Scientist: The starting design is an antibody Fv against the Rieske iron-sulfur subunit of cytochrome bc1 from Micrococcales.

Target: MATQPSRRTLLQVAGTVGAAAATTGALAGCGGSSAAPAQTTSAAGSALKAADIPVGGGKVVGQVVVTQPTAGTFKAFSAVCTHEGCLVSKIESAKITCTCHGSVFDAATGAVVSGPAKGPLAAKTVTVSGDSLTLS

Starting design: VH: EVHLVESGGALVKPGGSLKLSCAASGFTFSDYLMSWVRQTPDKRLEWVATILQDGSDKYYPDSVKGQFTISRDNAKNTLYLQMSSLKSEDTAMYYCSIQLSFRKAYWGQGTSVTVSS VL: DVLMTQTPLSLPVSLGDQASISCKSSQSLLNGNGNNFLEWYLQKPGQSPKLLVYKASKRFSGVPDRFSGSGSGTDFTLKISRVEAEDLGTYYCFQRLSPPPAFGGGTKLEIK

A model of the two together, with the target as the first chain:
């Protein structure tokens, strides 16, 4: 029974402007670059501010994880762990951790750091607009 | 082939301390997170600690935070639970557990802790 | 935290009866890939819990087909089509989609 603690795993503010890493990818293929009808994350993106993402950390919004691996640089990935589909829950110091089975991913690239997951987190797009972040 | 054997359970008085061990074999121990789960006499199951593969991150519910410390020795393939300030509510069967995947979930047979005056 | 509520807490049956156990979660256990992250365990007397069903409906290896899991989102059911003596014990639902992981309170399946 490998499991996560009860602590709230989020939220510190360290706002800086950054470039969006633009990639799309769904596990089922087609990653929407446009505001597709399945754009349920657009409401989450409109509420998301750059200051909500700690430098060296990140935040899970719905089924997307947004990271700021270095100040002013924002990345987004699917929060769906490639091992067995749990949501990632801890983002710290350049690492994204899925605490279901302990898979660890690189917060800048989404690449696997340690298993049991074998494939990277699918890339998503984050766009910086002023002090706000938009997920697409 | 996965084998988990808990030990160290005992009868202790309130306020006492106890260290549990879980010897593991049949998998690459350092690749996986490990947990302790307890079962109280009324048969309720409660997660009580998790430790990541490298031992750096540890997680506890509020009910045991500050009282229990999970640790691991990856060179010895052994998981530990240090319990202090024990209370009657800590009486339980303590299991170590691992899930390599959803289809490969394993529990030891447990070690019994009784806290009684 | 996700609260898991099992009903009933005690389920007396005669051998050969159908049995049905409910589990409700305070949050959806459905991920973006359409999988429900709900497990069912059986603990027989004197044993540690053993996995019966994972992802709400998939039987673990060696589990008889008289066991079936169903449900989605927040409402889940474990059914036993014809209870046998080896099925007696305590059943737990368990979620691991959203930390911290959580068990239901258990359902004791016992002879009337």
């Amino acid at each position: 029974m490998a499991t996560q603690p009860s602590r709230r795993t989020l939220l510190q503010v360290a706002g800086t402007v950054g470039a969006a890493a633009a990639t799309t990818g769904a596990l089922a293929g087609c990653g929407g670059s446009s505001a597709a009808p399945a754009q349920t994350t657009s409401a989450a993106g409109s509420a998301l501010k750059a200051a909500d993402i700690p430098v060296g950390g990140g935040k899970v919004v719905g089924q997307v994880v947004v990271t700021q691996p270095t100040a002013g640089t924002f990345k987004a990935f699917s929060a769906v762990c490639t091992h067995e589909g749990c949501l990632v829950s801890k983002i710290e110091s350049a690492k994204i951790t899925c605490t279901c089975h302990g898979s660890v991913f690189d917060a800048a690239t989404g690449a696997v750091v340690s298993g049991p997951a074998k494939g990277p987190l699918a890339a998503k797009t984050v766009t910086v607009s002023g002090d706000s972040l938009t997920l697409s | 082939e996965v084998h988990l054997v808990e030990s160290g359970g005992a009868l202790v008085k309130p306020g006492g301390s106890l260290k549990l061990s879980c010897a593991a074999s049949g998998f690459t121990f350092s690749d996986y997170l490990m947990s302790w789960v307890r079962q109280t006499p009324d048969k309720r199951l409660e997660w009580v600690a998790t430790i990541l593969q490298d031992g750096s991150d540890k997680y506890y519910p509020d009910s045991v935070k500050g009282q229990f410390t999970i640790s691991r020795d990856n060179a010895k393939n052994t998981l530990y639970l240090q319990m202090s300030s024990l209370k009657s509510e800590d009486t339980a069967m303590y299991y170590c557990s691992i899930q390599l995947s959803f289809r490969k979930a394993y529990w030891g047979q447990g070690t019994s802790v009784t806290v009684s005056s | 935290d996700v609260l898991m509520t099992q009903t009933p807490l005690s389920l007396p049956v005669s051998l050969g009866d159908q049995a049905s156990i409910s589990c409700k979660s305070s949050q959806s256990l459905l991920n973006g890939n359409g999988n429900n992250f709900l497990e069912w365990y059986l603990q027989k007397p004197g044993q540690s819990p053993k996995l019966l069903v994972y992802k709400a409906s998939k039987r673990f290896s060696g589990v008889p087909d008289r066991f079936s899991g169903s449900g989605s989102g927040t409402d889940f059911t474990l059914k036993i089509s014809r209870v046998e003596a080896e099925d007696l014990g305590t059943y737990y639902c368990f979620q691991r989609l959203s930390p911290p992981p959580a068990f239901g309170g258990g359902t004791k399946l016992e002879i009337k």

How does it sit?

Colleague: Every structure and outcome here is computed, with nothing measured. Numbering is sequential along each chain; H: and L: mark the heavy and light chains, and unprefixed residues are the target's. H:Leu33 and H:Gln99 meet the loop around His101, while H:Phe102 and L:Phe37 cover the one around Cys86. H:Asp57 forms a salt bridge with Lys90.

Scientist: Claim: H:L100I+L:P99L and the starting design bind about equally. True or false?

Colleague: True, as predicted. Isoleucine in CDR-H3 only grazes His83 and His101, much as leucine does, and either CDR-L3 residue rests against Ser89. The starting design stays.

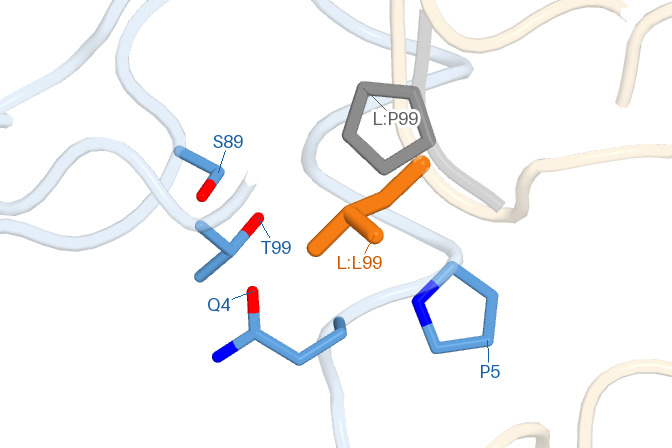
L:P99L near Ser89 and Thr99, with the old side chain gray, the new one orange and target residues blue. Each close-up shows one of several predicted models, with close polar atoms joined by dashes; the text follows the consensus of the predictions, so the two can differ.

Scientist: What's the verdict on L:R96L?

Colleague: Neutral; predicted binding is unchanged. The pose shifts, but leucine lies against Cys100 as arginine does, so the charge seems dispensable. We leave it out.

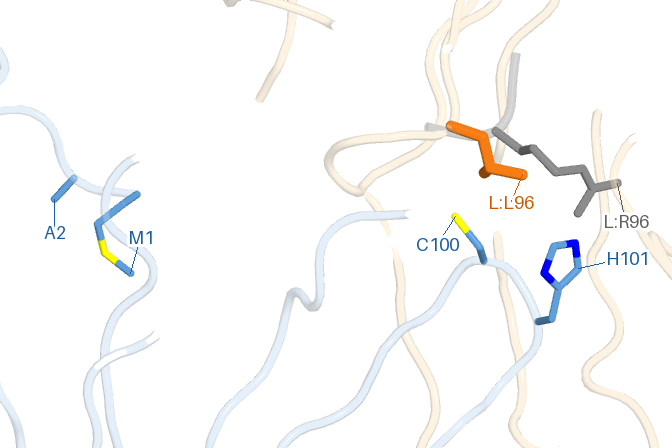
L:R96L near Cys100 and His101.

Scientist: Would you keep H:Q99D or drop it?

Colleague: Keep it; predicted binding improves, making it the best design so far. This CDR-H3 residue stays against His101, though glutamine's hydrogen bond disappears. As the pose shifts, H:Gln53 trades bonds to the Gly102 and Gly115 backbones for one to the His101 backbone. A short acidic side chain may suit the histidine, but the contacts don't settle why.

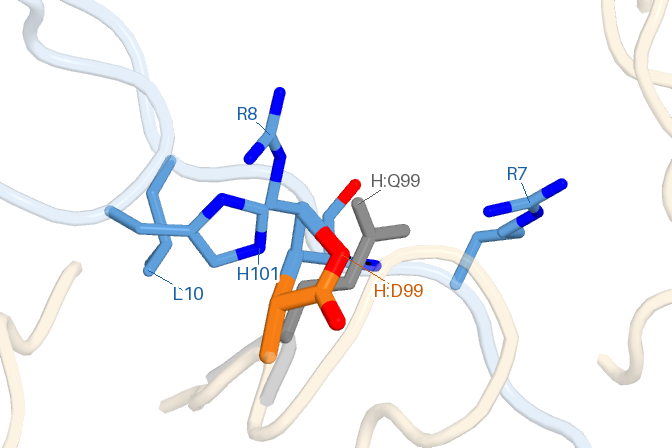
H:Q99D near His101, with the old binder laid onto the new pose.

Scientist: True or false: H:D99Q+L:F60A would cost some binding.

Colleague: True, a loss is predicted. Glutamine still touches His101, and neither residue at L:60 in CDR-L2 has a steady target contact. Undoing the aspartate is the likely cause, given the previous trial.

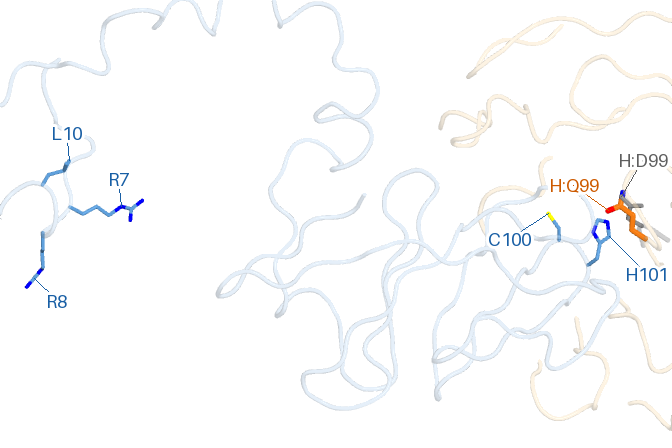
H:D99Q near Cys100 and His101.

Scientist: Would H:Q53H+H:R103N+L:Y54W be preferred over the best design so far?

Colleague: No, it is expected to bind worse. The pose changes, and histidine in CDR-H2 merely skims Gly102, Ser114 and Gly115, losing glutamine's bond to the His101 backbone. That may matter most, since the other positions make no steady contact before or after.

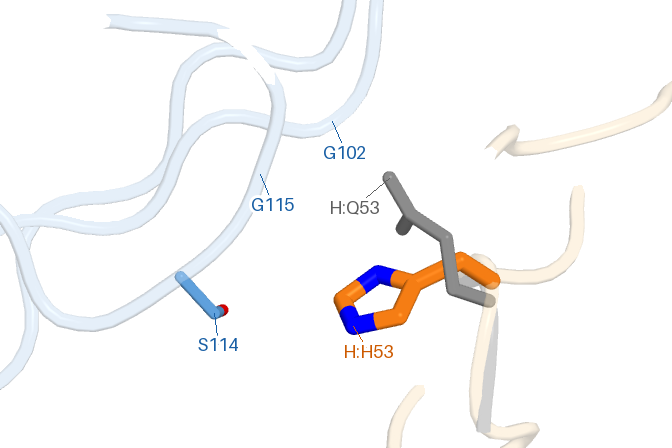
H:Q53H near Gly102, Ser114 and Gly115, with the old binder laid onto the new pose.

Scientist: With H:F102L+L:R96L, is the binder stronger or weaker?

Colleague: Weaker, by prediction. H:Leu102 keeps phenylalanine's contact with Glu84, and L:Leu96 sits closer against Cys100 than arginine, but the pose is different. Those contacts don't explain the loss.

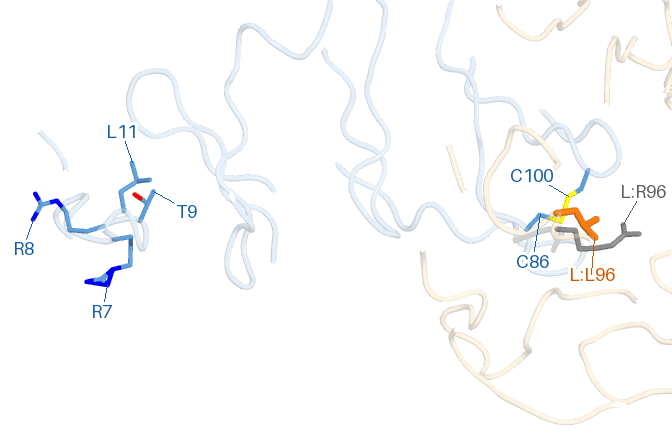
L:R96L near Cys86 and Cys100.

Scientist: Claim: H:L33E+H:D99R+L:P99L binds about as well as the best design so far.

Colleague: False; predicted binding is far worse, and no reliable pose emerges. A charge replaces the CDR-H1 leucine against Thr99 and His101, and a long, positive side chain replaces the aspartate beside His101. Either could be disruptive; L:P99L, beside Ser89, seemed tolerated earlier.

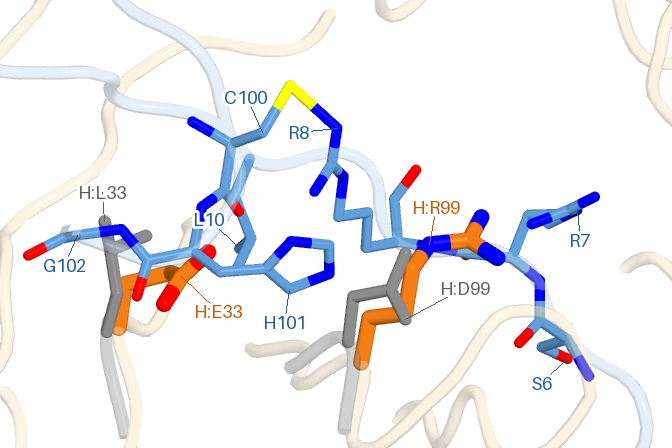
H:L33E+H:D99R near Cys100, His101 and Gly102, with the variant laid onto the earlier design's pose.

Scientist: What's the verdict on H:K58T+H:F102S?

Colleague: Favourable: modelled binding improves, so both carry forward. H:Ser102 hydrogen-bonds to Glu84 through its backbone, replacing phenylalanine's packing. H:Thr58 in CDR-H2 brushes Lys90, where lysine has no steady contact, and H:Leu33 gains Cys100. A smaller residue may let CDR-H3 settle beside Glu84, though neither replacement is tested alone.

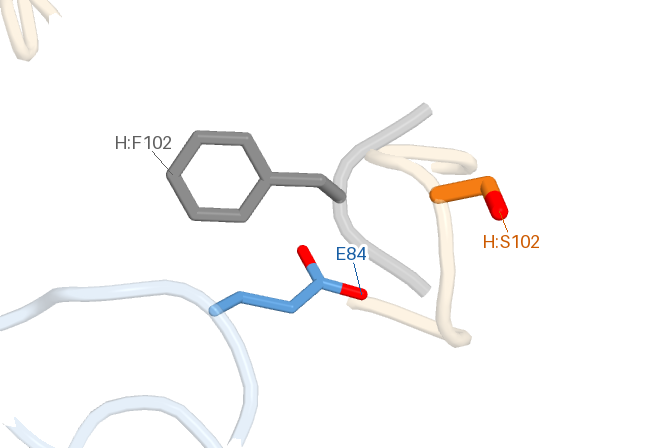
H:F102S beside Glu84, with the old binder laid onto the new pose.

Scientist: Keep or drop L:L30Y+L:L97K?

Colleague: Drop it; predicted binding suffers. Lysine in CDR-L3 retains leucine's backbone bond with Leu87 but loses Cys86, as does L:Leu37's predecessor-free neighbourhood at L:Phe37. In CDR-L1, both L:30 and L:Gly32 lose their backbone bonds to Gln63. The light chain's hold appears to loosen.

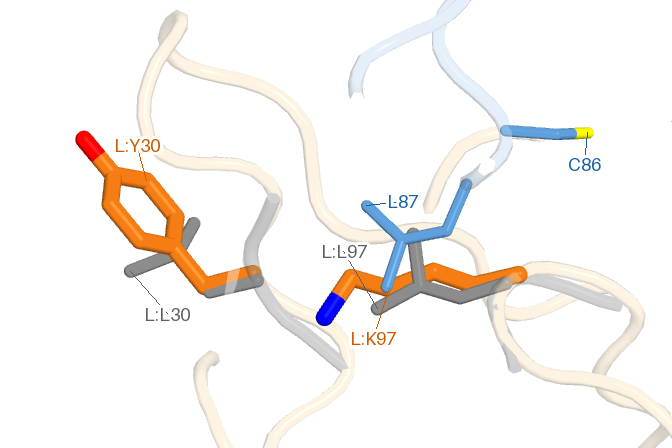
L:L30Y+L:L97K near Cys86 and Leu87, with the old binder laid onto the new pose.

Scientist: True or false: L:N31Y+L:L97W would cost some binding.

Colleague: True, the model predicts a loss. Tyrosine in CDR-L1 leans on Gln63, giving up asparagine's bond to the Gly85 backbone. Tryptophan bonds there instead and covers Cys86 and Leu87, but the backbone pairing with Leu87 goes. The added bulk may force the different pose.

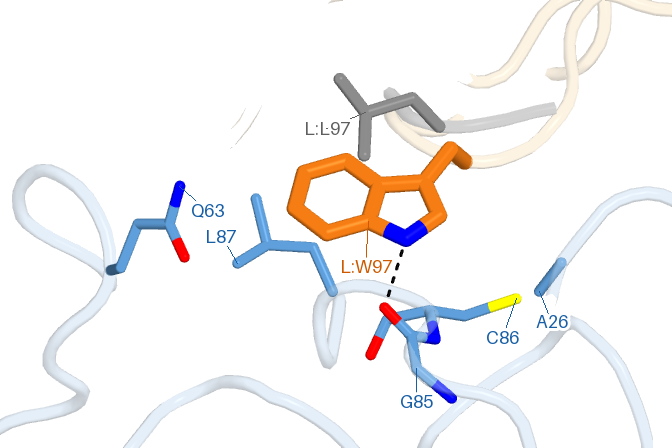
L:L97W near Gly85, Cys86 and Leu87, with the old binder laid onto the new pose.

Scientist: Would H:S101G+L:F37L be preferred?

Colleague: Yes, it is predicted to bind better and becomes the best design so far. L:Leu37 keeps phenylalanine's contacts with Gly85 and Cys86 but leaves Glu84, and H:101 touches the target only lightly either way. L:Asn31 gains Val80 while L:Leu97 loses Cys86. Smaller side chains perhaps let the loops settle better, but the credit can't be divided.

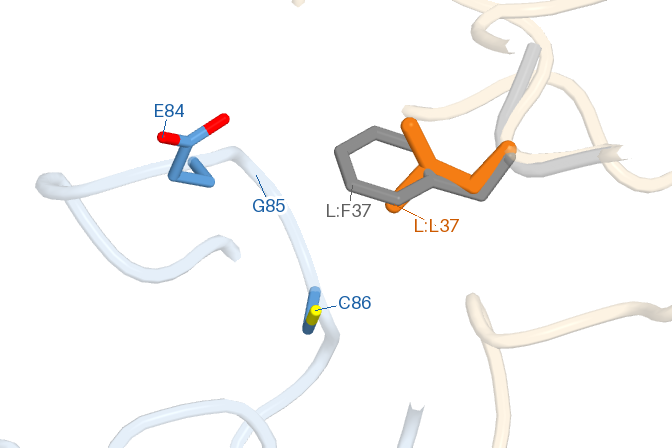
L:F37L near Glu84, Gly85 and Cys86, with the old binder laid onto the new pose.

Scientist: Would H:S97M+L:N31D make a stronger or weaker binder?

Colleague: Far weaker, in the predictions. L:Asp31 loses asparagine's contact with Val80 and its bond to the Gly85 backbone, and L:Leu37 slips off Cys86. Asparagine's amide can donate a hydrogen bond to a backbone carbonyl, whereas charged aspartate cannot, which may explain it. H:97 has no steady target contact, though methionine could act indirectly.

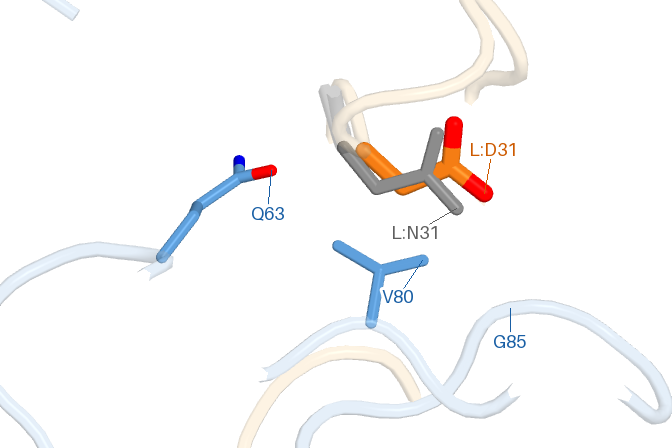
L:N31D near Gln63, Val80 and Gly85.

Scientist: Claim: L:G32T+L:R96P+L:L97F and the best design so far bind about equally.

Colleague: False; the variant is predicted to bind better, and all three carry forward. In a different pose, L:Thr32 keeps glycine's backbone bond to Gln63 and adds packing there. L:Phe97 preserves the pairing with Leu87 while extending to Gln63 and Cys86. L:Pro96 has less contact with Cys100 than arginine. Fuller packing around Gln63 plausibly helps, though no replacement is isolated.

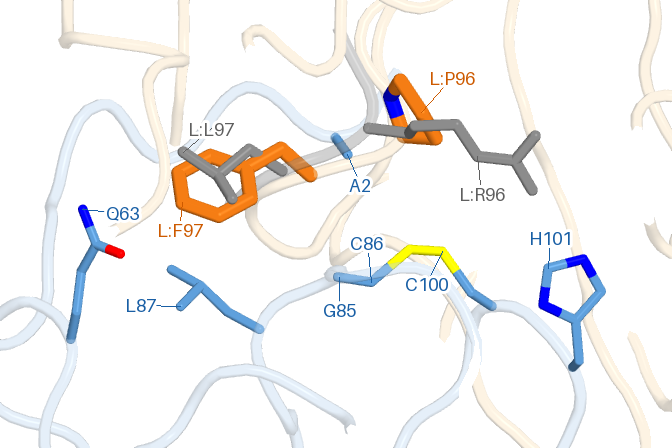
L:R96P+L:L97F near Gln63, Cys86, Leu87 and Cys100.

Scientist: What's the verdict on H:L33F+H:G101D+L:T32L?

Colleague: Unfavourable, with far weaker predicted binding. H:Phe33 trades Thr99 for Cys100, H:Asp101 moves away from Glu84 and His101, and H:Ser102 loses its bond to Glu84. L:Leu32 keeps threonine's contacts with Gln63, so I suspect the heavy chain, perhaps repulsion between the new aspartate and Glu84.

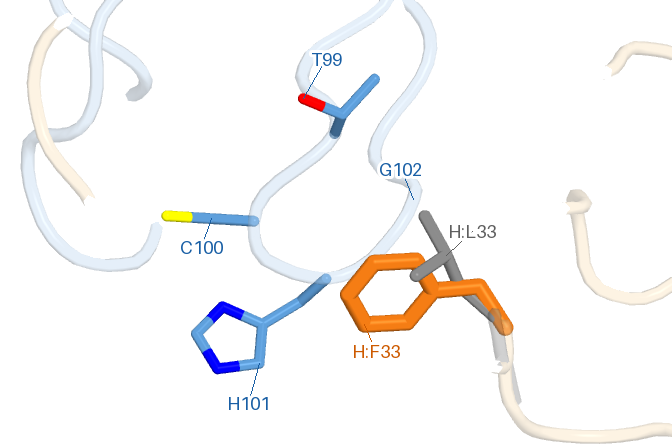
H:L33F near Thr99, Cys100 and His101, with the old binder laid onto the new pose.

Scientist: Keep or drop L:P96Y?

Colleague: Either way; predicted binding hardly shifts, so proline stays. Tyrosine presses against Cys86 and Cys100, which proline only grazes, yet the extra contact brings no clear benefit.

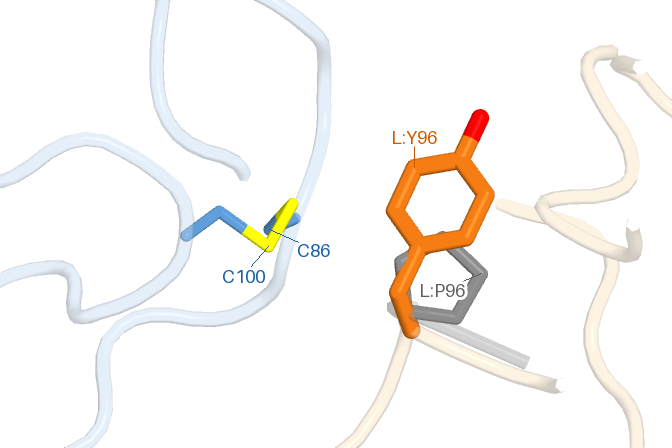
L:P96Y near Cys86 and Cys100.

Scientist: True or false: H:G101P+L:F97V would cost some binding.

Colleague: True, and the predicted loss is large. The pose changes, and L:Val97 touches only Leu87, losing Gln63, Cys86 and the backbone pairing. H:Pro101 loses glycine's light contacts. Valine may be too short, and proline may constrain CDR-H3.

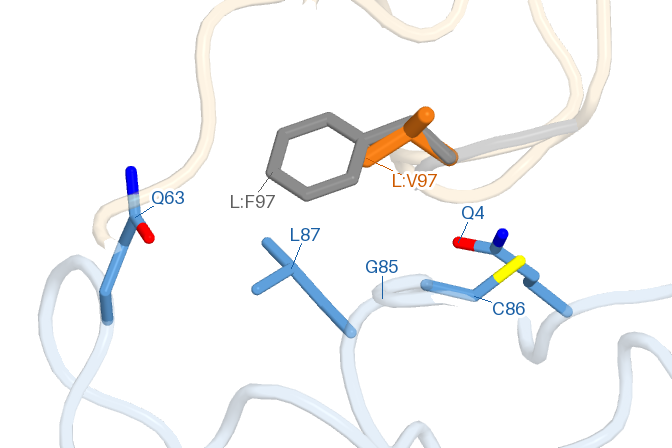
L:F97V near Gln63, Cys86 and Leu87.

Scientist: Which design comes out best overall?

Colleague: The one carrying H:K58T+H:Q99D+H:S101G+H:F102S+L:G32T+L:F37L+L:R96P+L:L97F. It is predicted to bind far better than the start, with a confidently modelled interface.

Final design: VH: EVHLVESGGALVKPGGSLKLSCAASGFTFSDYLMSWVRQTPDKRLEWVATILQDGSDTYYPDSVKGQFTISRDNAKNTLYLQMSSLKSEDTAMYYCSIDLGSRKAYWGQGTSVTVSS VL: DVLMTQTPLSLPVSLGDQASISCKSSQSLLNTNGNNLLEWYLQKPGQSPKLLVYKASKRFSGVPDRFSGSGSGTDFTLKISRVEAEDLGTYYCFQPFSPPPAFGGGTKLEIK

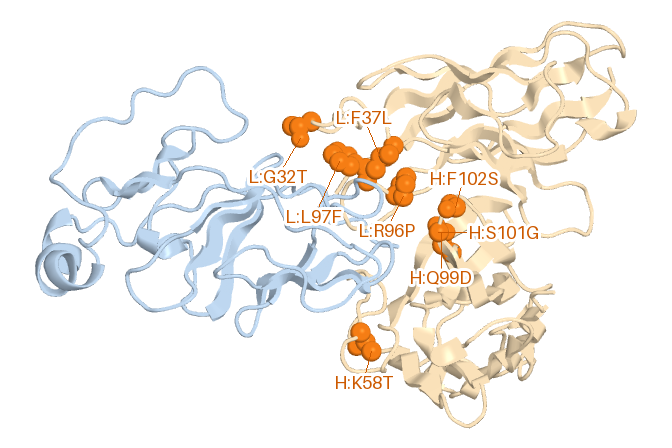
The final complex, with the target pale blue, the binder pale orange and side chains that differ from the start as orange spheres.

Scientist: So what does this target want from a binder?

Colleague: The predictions favor a hold on two loops. At His101, they favor acidic H:Asp99, which hydrogen-bonds to it in the final model, with H:Gln53 bonding to its backbone and aliphatic H:Leu33 alongside. From Glu84 to Leu87, they favor small H:Gly101 and H:Ser102, an amide at L:31 for Gly85, leucine at L:37, and phenylalanine at L:97, whose backbone pairs with Leu87. At the edges, L:Leu30 and L:Thr32 hold Gln63, and H:Asp57 pairs with Lys90. L:96 tolerates varied side chains.

The predictions disfavor variants with charge at H:33, arginine at H:99, histidine at H:53, aspartate or proline at H:101, tyrosine or aspartate at L:31, or lysine, tryptophan or valine at L:97. Those come from combined replacements, so each is a suspect only. Above all, they favor keeping the hydrogen bonds to the target's loop backbones over simply adding bulk.